# An antibody Fv against an Arenimonas deaminase domain

The binder covers one face of a helix near the target's N terminus, along with the neighbouring strands and loops. This surface mixes exposed hydrophobic side chains with charged ones. The target is a CMP/dCMP-type deaminase domain-containing protein from Arenimonas. All structures and binding effects described here are computed predictions rather than measurements.

Target sequence: MRCADMHDPREREVLVSMAEHSLAQAHAPWSGLGVGAVVLTRGGDLHAGCNVESAAFPLGGCAERHAIAAAVLAEGPGMEIVAVAIAARDASGQLRAIPPCGACRQLIHEFGREAQVGWRTGDGTSAWHAIGALLPEAFELPPG

Starting Fv: VH: QVQLQESGPGLVKPSQTLSLTCSFSGFLLSRPVVVVGWIRQPSGKGLEWLAYISFEDDKYYNPSLKSRLTISKDTSKNQVSLKITSVTAADTAVYFCARALSGILAYWGQGTLVTVSS VL: DIQMTQSTSSLSASVGDRVTITCRASQRVNGFVAWYQQKPGKAVKLLIYYASILDSGVPSRFSGSGSGTDYTLTISSLQQEDFATYFCQQYSVTSSTFGQGTKLEIK

The two are predicted to dock like this:
């Protein structure tokens, strides 16, 4: 998935709809914000995640991080992210337009420098951007 | 509109190689995330996935058949091909090609019957 | 290798009936289950993906449910055009597999 703007709307809808359904398992007793994510790898495999909060707040994790961890566990650390889809609902069940946080943008960029990132918007459609547009000055650290 | 069309030999003799071609309209194999697969169905039986090929030429095969399968693509002709070596009567089936969206078979061809018989 | 089992191979029903078709996976598939409709002489049609998401253009009388290893397809009020063979598929891994199919026949 290299080109920023050549996308089948049906493929986009499939990914964001799966992310939306993934949030049903979210554990968010403090924020009330359930978030689901789906990662599509270059091989065509899918990995889902949802946010899991902790009373020890630094131990909590976002949906995207959990989906990426699942992808690495299943496919190895050399896997490449082609797309990440995200959806969120607040405690009332309303859709929230929640783009990835900065930490998750960095993590997505590290596994897919040209990944497409999309999220369900409040009007029921989706917004999609290349990761480079979301993180134009990405932190880079040479492999040791 | 997305369309897939299988073509094949109809009849193949045992021990020969079965060759199938899938031709597409309404999309290009060079598009990112396009995955095309082959599925077969013996008469009166269920569906069996055979192989996938991605736009980046990554190839995946059903492990039970892997040694006999070769999938390839020709992006200039917008075609995908499947070869099955050393065929037997057990390879008699309707063969479908399909476009996958993340493993979901969203678009299917009509199928082509291949009979393995002397 | 993940096996998908549709224990009922054939099911008879009348127009207007509620019909349920079941599918069981040999291990957890995390909701990555799709349902397909096959009619003689026609291309196979995707109905449902991710266990419960209805594909675009599919009538609302179709629904899907399930989690873990147990998944179902439901037709709430059977129509004449719904008699067909229905297949489930797991696609949680690239080596995807299908159930054996359930043929739905009109009484």
């Amino acid at each position: 998935m290299r080109c920023a703007d050549m996308h089948d709307p049906r493929e986009r809808e499939v990914l964001v709809s799966m992310a939306e359904h993934s949030l049903a398992q979210a554990h968010a007793p403090w924020s009330g914000l359930g978030v689901g994510a789906v990662v599509l790898t270059r091989g065509g495999d899918l990995h889902a995640g949802c946010n899991v909060e902790s009373a020890a707040f630094p131990l909590g994790g976002c949906a995207e991080r959990h989906a990426i961890a699942a992808a690495v566990l299943a496919e190895g650390p050399g896997m490449e992210i082609v797309a990440v889809a995200i959806a969120a609902r607040d405690a009332s069940g309303q859709l929230r337009a929640i783009p990835p946080c900065g930490a998750c943008r960095q993590l997505i960029h590290e596994f897919g420098r040209e990944a497409q990132v999309g999220w369900r918007t409040g009007d029921g459609t989706s917004a999609w951007h290349a990761i480079g547009a979301l993180l134009p000055e990405a932190f880079e650290l040479p492999p040791g | 509109q997305v369309q897939l069309q299988e073509s094949g030999p109809g009849l193949v003799k045992p021990s020969q190689t079965l060759s199938l071609t899938c031709s597409f309209s309404g999309f290009l194999l060079s598009r990112p995330v396009v995955v095309v697969g082959w599925i077969r169905q013996p008469s009166g039986k269920g569906l069996e996935w055979l192989a996938y090929i991605s736009f980046e030429d990554d190839k995946y095969y059903n492990p039970s058949l892997k040694s006999r399968l070769t999938i390839s693509k020709d992006t200039s002709k917008n075609q995908v091909s499947l070869k099955i070596t050393s065929v037997t009567a057990a390879d008699t089936a309707v063969y479908f090609c399909a476009r996958a969206l993340s493993g979901i078979l969203a678009y299917w061809g009509q199928g082509t019957l291949v009979t393995v018989s002397s | 290798d993940i096996q998908m089992t549709q224990s009922t191979s054939s099911l008879s029903a009348s127009v207007g009936d509620r019909v349920t078709i079941t599918c069981r996976a040999s291990q957890r598939v995390n909701g990555f289950v799709a349902w397909y409709q096959q009619k003689p002489g026609k291309a196979v049609k995707l109905l449902i993906y991710y266990a419960s998401i209805l594909d675009s253009g599919v009538p609302s009388r179709f629904s899907g449910s399930g989690s873990g290893t147990d998944y179902t397809l439901t037709i709430s009020s059977l129509q004449q055009e719904d008699f067909a063979t229905y297949f489930c598929q797991q696609y949680s891994v690239t080596s995807s597999t299908f159930g054996q199919g359930t043929k739905l026949e009109i009484k």

Binder residues carry the prefix H: (heavy chain) or L: (light chain) and are numbered sequentially along each chain. Target residues have no prefix. Each round makes substitutions in the template, the best design so far.

At the start, CDR-H3 lies against R10, E11, V14 and L46, with H:R99 forming salt bridges to D8 and E11. Residues in and beside CDR-L2 follow the helix from R10 to H21. CDR-H1 touches M1, L40 and V82, while H:E56 in CDR-H2 pairs with R42.

## The CDR3 loops and the strand at L46

Round 1. Swapped into the template, H:S102T is predicted to leave binding about the same. The serine rests against L46, and threonine keeps that contact while also reaching L15. The extra methyl group appears to fit without adding much, and the starting design remains the template.

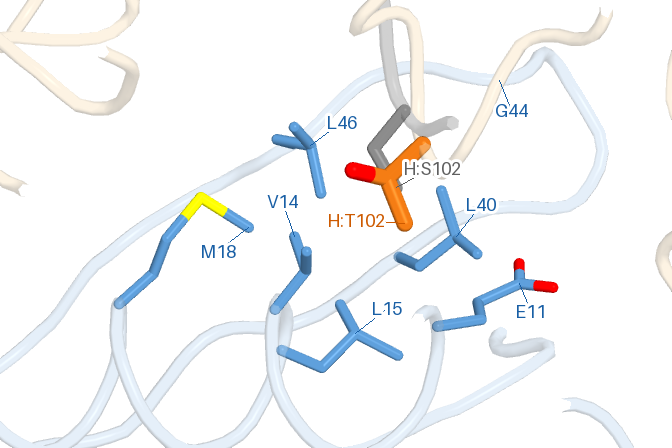
H:S102T near L15, L40 and L46, with the old side chain in gray, the new one in orange and target residues in blue. In every panel, a dashed line is a polar contact in that particular model; the text follows the consensus of the predictions, so the two can differ.

Round 2. H:S102R and L:Y91W, applied together, yield a predicted binder about equivalent to the template. The arginine stays on L46, hydrogen-bonds to its backbone and forms a salt bridge with D45. L:W91 grazes M18, where the tyrosine has no lasting contact, and L:V93 meets D45. The cost of taking polar groups out of water may offset these gains. Neither substitution is kept.

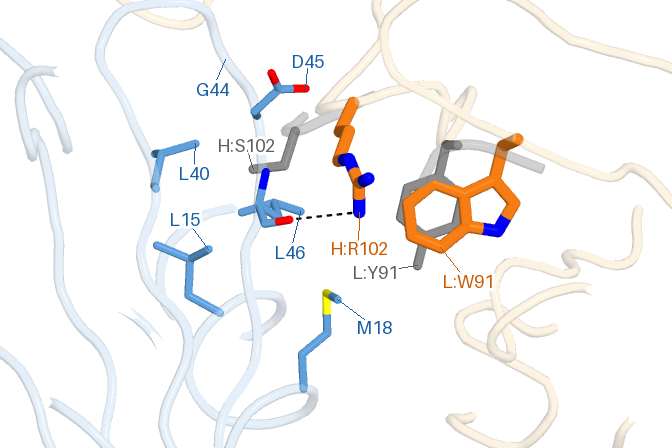
H:S102R and L:Y91W with M18, D45 and L46.

## CDR-L2 along the helix

Round 3. The variant with H:D58Q and L:I53Y, modelled with the target, is seemingly a far weaker binder. In the template, L:I53 sits against S17, M18 and H21, while H:D58 has no stable partner. The variant cannot be placed reliably, so its contacts are unknown. A tyrosine may be too bulky against the helix, but the two effects cannot be separated, and both substitutions are dropped.

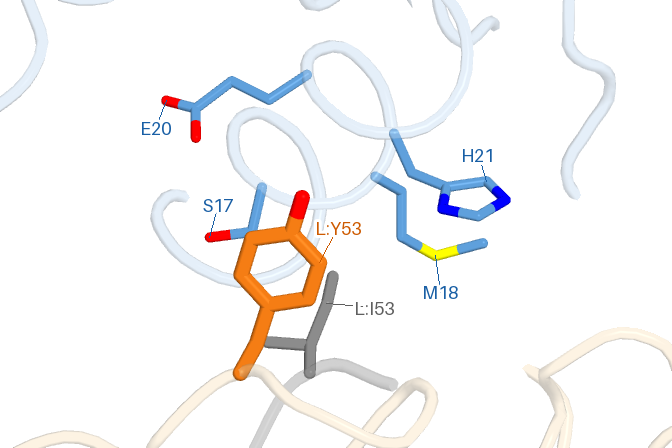
L:I53Y with S17, M18, E20 and H21.

Round 4. The L:Y50E variant is predicted to associate far less readily than the template. The tyrosine ring lies on M18 and H21, both good partners for an aromatic face. With glutamate, no convincing complex emerges, plausibly because a charge replaces a broad packing surface. The tyrosine stays.

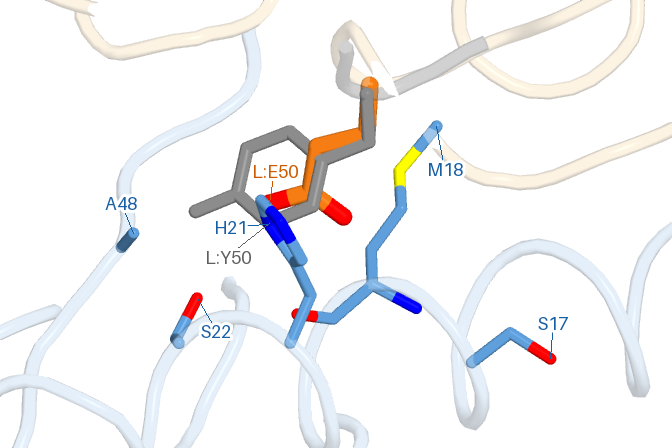
L:Y50E with S17, M18, H21 and S22.

Round 5. Introduced into the template, L:Y50F and L:D55G severely impair predicted binding. Phenylalanine retains the ring that meets M18 and H21 but lacks the hydroxyl, and glycine cannot make the aspartate's salt bridge to R10. The variant's placement is uncertain, and either loss, or a more flexible loop, could be responsible. The template is unchanged.

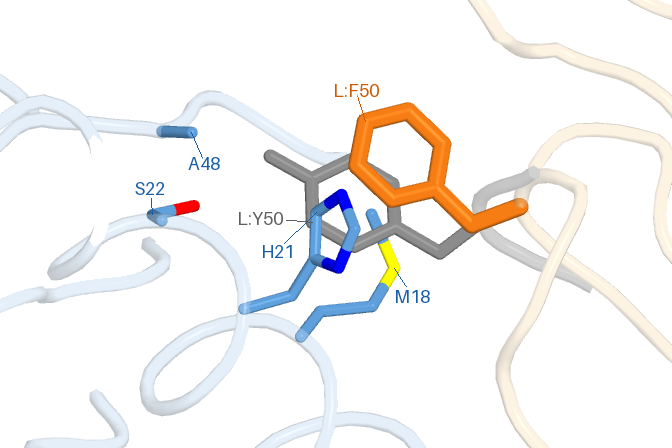
L:Y50F with M18, H21, S22 and A48.

## CDR-H2 and the loop at R42

Round 6. H:F55W, applied to this binder, yields a tighter predicted complex. The phenylalanine makes no persistent contact, whereas tryptophan lies against R42, and the Fv shifts on the target. The larger ring probably reaches far enough to give the arginine an aromatic surface, a commonly favorable pairing. This variant becomes the template.

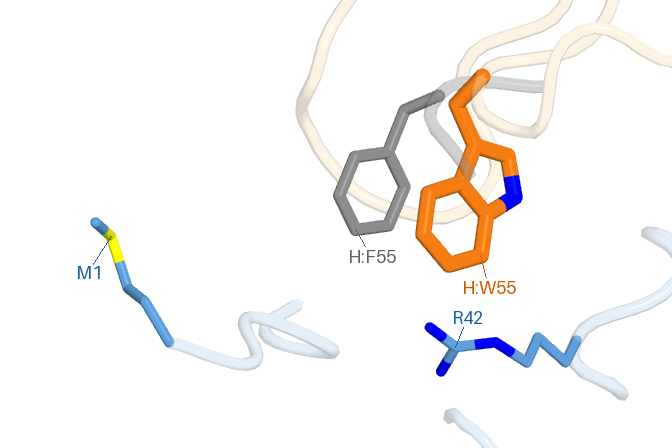
H:F55W with M1 and R42.

## The helix face and its flanking strands

Round 7. Modelled in complex with the target, the variant with H:L101F and L:D55L appears to be a weaker binder. H:L101 now touches E11, V14 and L40, and phenylalanine adds L15. On the light chain, leucine still contacts R10 but gives up the salt bridge. Losing that charge pair is a plausible cost, although this round alone cannot assign it. The pair is not carried forward.

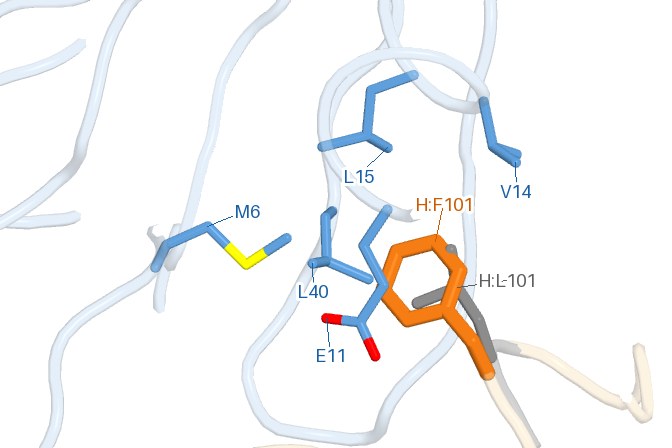
H:L101F with E11, V14, L15 and L40.

Round 8. The H:S102N variant is expected to associate much less readily than the template. Asparagine touches L15 and L40 as well as L46, but the Fv moves. H:L101 leaves V14 and L40 and meets R10, and H:V33 loses R42. The polar amide may be intruding on a hydrophobic patch and displacing a better occupant. Serine is retained.

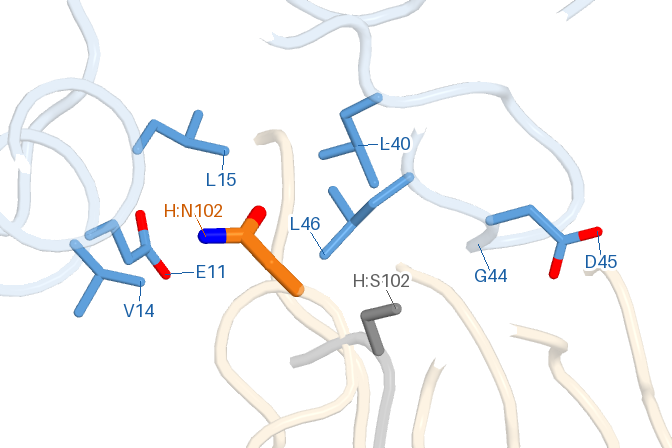
H:S102N with V14, L15, L40 and L46.

Round 9. Swapped into the template, L:Y50I sharply reduces predicted binding. No dependable arrangement of the complex is found once the ring on M18 and H21 is gone. Since isoleucine fares much as glutamate does, hydrophobicity alone seems insufficient, and the flat shape or reach of tyrosine probably matters. The substitution is discarded.

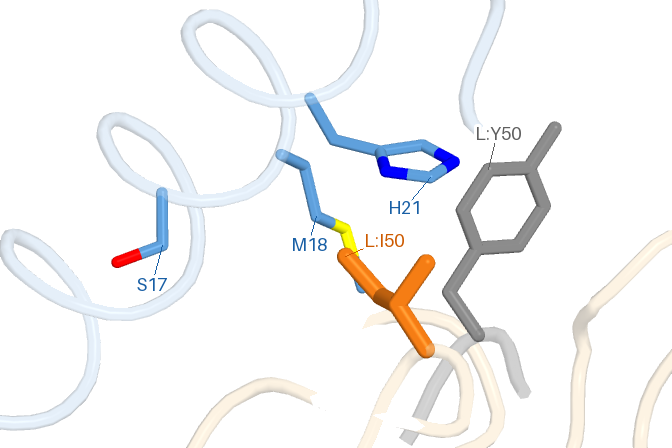
L:Y50I with S17, M18 and H21.

Round 10. H:W55E and H:A106W, applied together, yield a looser predicted binder. Glutamate exchanges the ring's packing against R42 for a salt bridge. H:W106 keeps the alanine's contact and backbone hydrogen bond with R10 and spreads onto E11 and V14. Despite some gains near G44 and L46, H:R99 loses its salt bridges to D8 and E11, and H:L101 loses E11. Crowding by the new tryptophan or removal of the old one could explain the result, and neither substitution is kept.

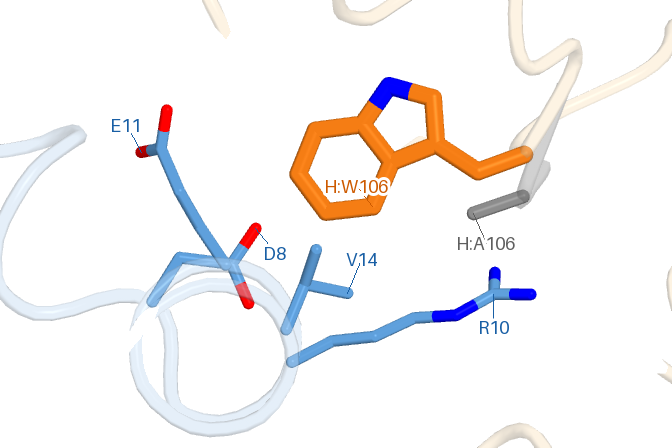
H:A106W with D8, R10, E11 and V14.

Round 11. The L:Y49R variant, modelled with the target, looks like a much weaker binder. Although it is a framework residue, the tyrosine covers V14 and M18. Arginine would bring a charge onto this nonpolar stretch of helix, which may be why the variant has no well-defined binding position. The template keeps L:Y49.

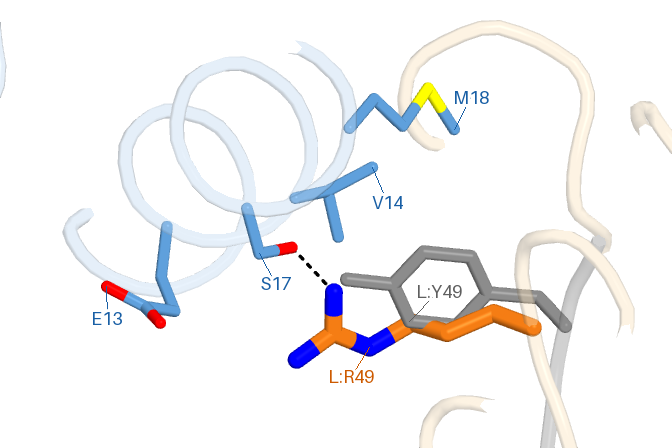
L:Y49R with E13, V14, S17 and M18.

Round 12. The H:L101Y variant is computed to associate far less readily than the template. Tyrosine retains the leucine's contacts with E11, V14 and L40 and adds L15, so the contacts alone do not explain the drop. One possibility is that its hydroxyl is buried among hydrophobic side chains without a hydrogen-bond partner. It is not adopted.

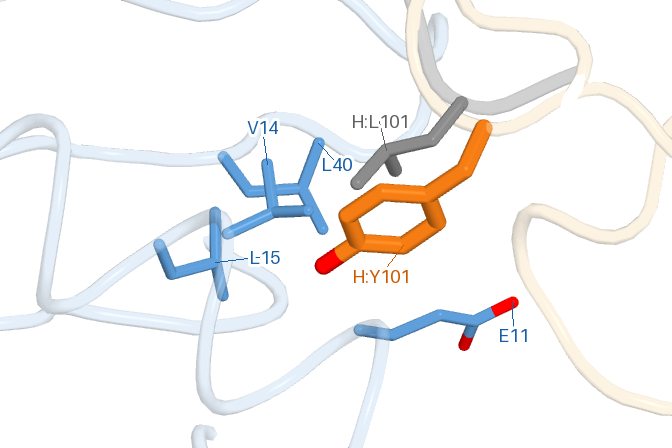
H:L101Y with E11, V14, L15 and L40.

## The edges at H21 and the N-terminal loop

Round 13. Placed in the template, H:I104T and L:S52T impair predicted binding. Before and after substitution, H:104 only brushes V14 and L:52 only brushes H21. The Fv nevertheless shifts: H:V33 leaves L40, R42 and V82 for M6, and H:E56 comes close to the like-charged E114. The effect seems indirect, perhaps through loop shape, and both substitutions are set aside.

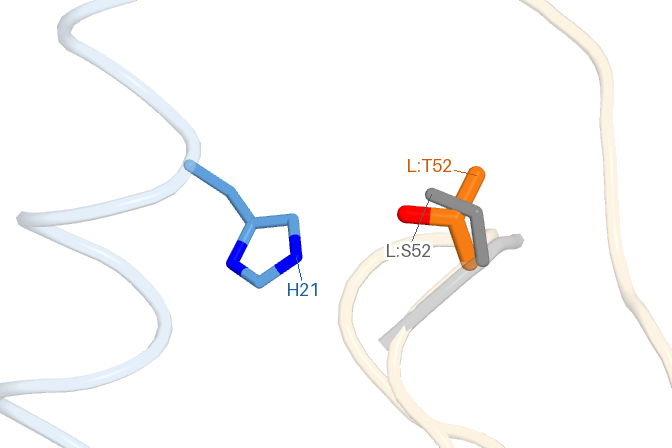
L:S52T beside H21.

Round 14. H:R31N and L:I53N, applied to this binder, yield a far looser predicted complex. H:N31 makes firmer contact with H7 than the arginine does, but L:N53 only skims S17, M18 and H21, where isoleucine sits closely. The Fv repositions, and H:W55 and H:V33 lose R42, which pairs with H:D58. Weaker packing on the helix is a likely contributor, though it is not isolated here. The template stands.

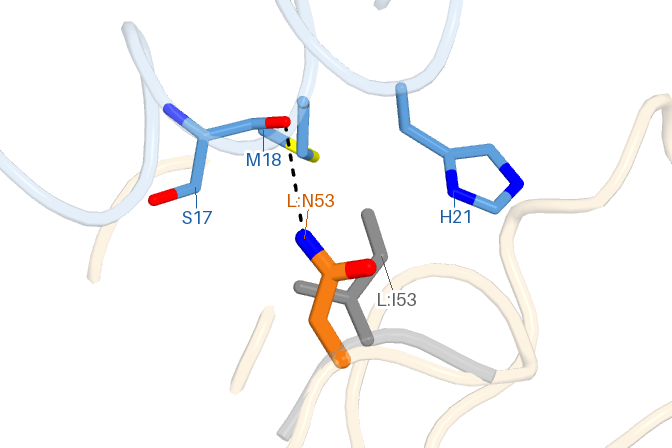
L:I53N with S17, M18 and H21.

Round 15. The variant with H:P32T and H:L101F, modelled in the complex, is seemingly a far weaker binder. The proline has no steady contact in this template, and threonine only just reaches D5. Phenylalanine again adds L15. Nearby, H:R31 gains a backbone hydrogen bond to D5, while H:V33 loses L40 and R42, which suggests that CDR-H1 rearranges. The pair is dropped.

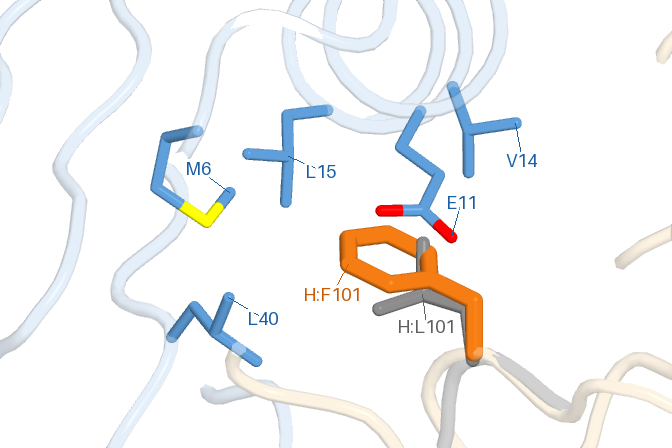
H:L101F with M6, E11, V14, L15 and L40.

## The CDR3 loops over the helix and strands

Round 16. The variant with H:L101F alone is predicted to associate more readily than the template. The ring keeps E11, V14 and L40 and adds M6 and L15, although H:V33 loses L40. It seems to fill the hydrophobic patch better than leucine, without the hydroxyl of tyrosine, and this variant becomes the template. Rounds 7 and 15 start from the same design as this round, so their losses point to L:D55L and H:P32T, at least in combination with the phenylalanine.

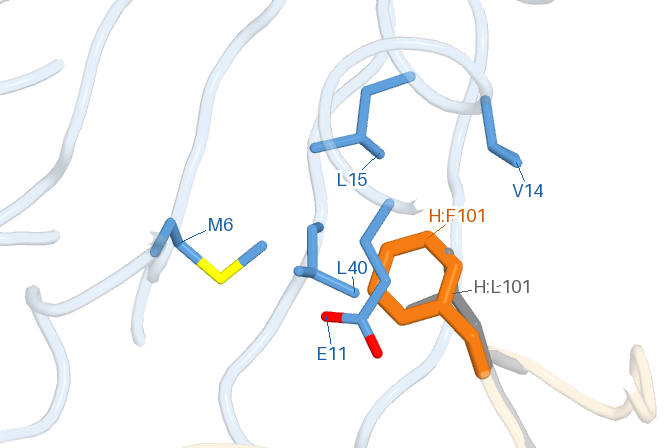
H:L101F among M6, E11, V14, L15 and L40.

Round 17. Swapped into the template, H:A106L and L:V93I boost predicted binding. Leucine preserves the packing and backbone hydrogen bond at R10 and extends to E11, with the H:R99 salt bridges intact. L:I93 reaches G44 and D45, where the template's valine has no regular contact. Both modest enlargements appear to add packing without disturbing their neighbours, though neither is tested alone. Both are carried forward.

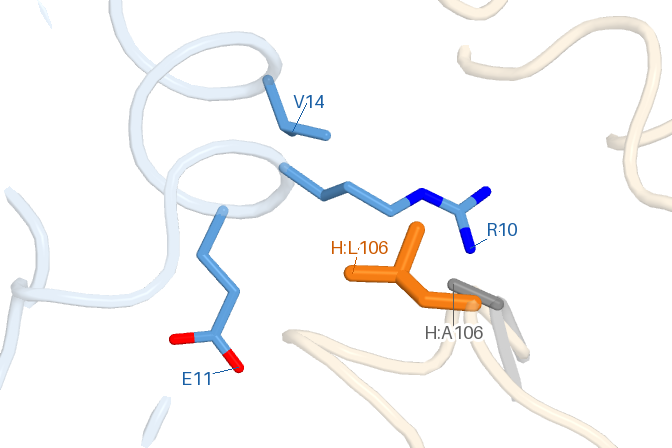
H:A106L with R10, E11 and V14.

## The whole interface

The best design is the round 17 variant, which carries H:F55W, H:L101F, H:A106L and L:V93I. Its predicted binding is far better than that of the starting Fv, and its interface is modelled with confidence.

Final Fv: VH: QVQLQESGPGLVKPSQTLSLTCSFSGFLLSRPVVVVGWIRQPSGKGLEWLAYISWEDDKYYNPSLKSRLTISKDTSKNQVSLKITSVTAADTAVYFCARAFSGILLYWGQGTLVTVSS VL: DIQMTQSTSSLSASVGDRVTITCRASQRVNGFVAWYQQKPGKAVKLLIYYASILDSGVPSRFSGSGSGTDYTLTISSLQQEDFATYFCQQYSITSSTFGQGTKLEIK

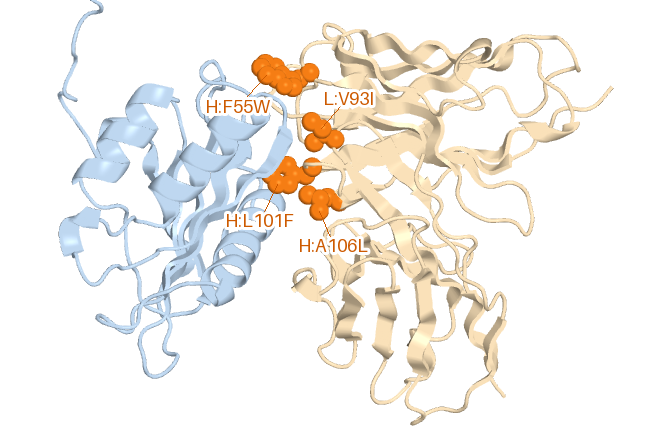
The final complex, with the target in pale blue, the binder in pale orange and side chains that differ from the start as orange spheres.

## What this target wants from a binder

The predictions favor aromatic and aliphatic cover over the hydrophobic face of the helix. Phenylalanine is the best residue tried at H:101, where it meets V14, L15 and L40. The tyrosines L:Y49 and L:Y50, together with L:I53, continue that cover from V14 to H21. Beyond the helix, tryptophan at H:55 is favored against R42. Medium-sized aliphatic residues at H:106 and L:93 help as a pair.

Around this core, the favored designs keep complementary charges: H:R99 with D8 and E11, L:D55 with R10, and H:E56 with R42. They also keep H:P32, possibly for loop shape. H:102 accepts serine or threonine, and arginine alongside L:W91, with no clear preference.

The predictions argue against a charge at L:49, a charged or branched replacement for L:Y50, tyrosine at H:101 and asparagine at H:102. Variants that replace L:I53 or L:D55, or put tryptophan at H:106, also fare worse, although each carries a second substitution. Added contacts alone are a poor guide, and they seem most useful when the existing helix packing and salt bridges survive.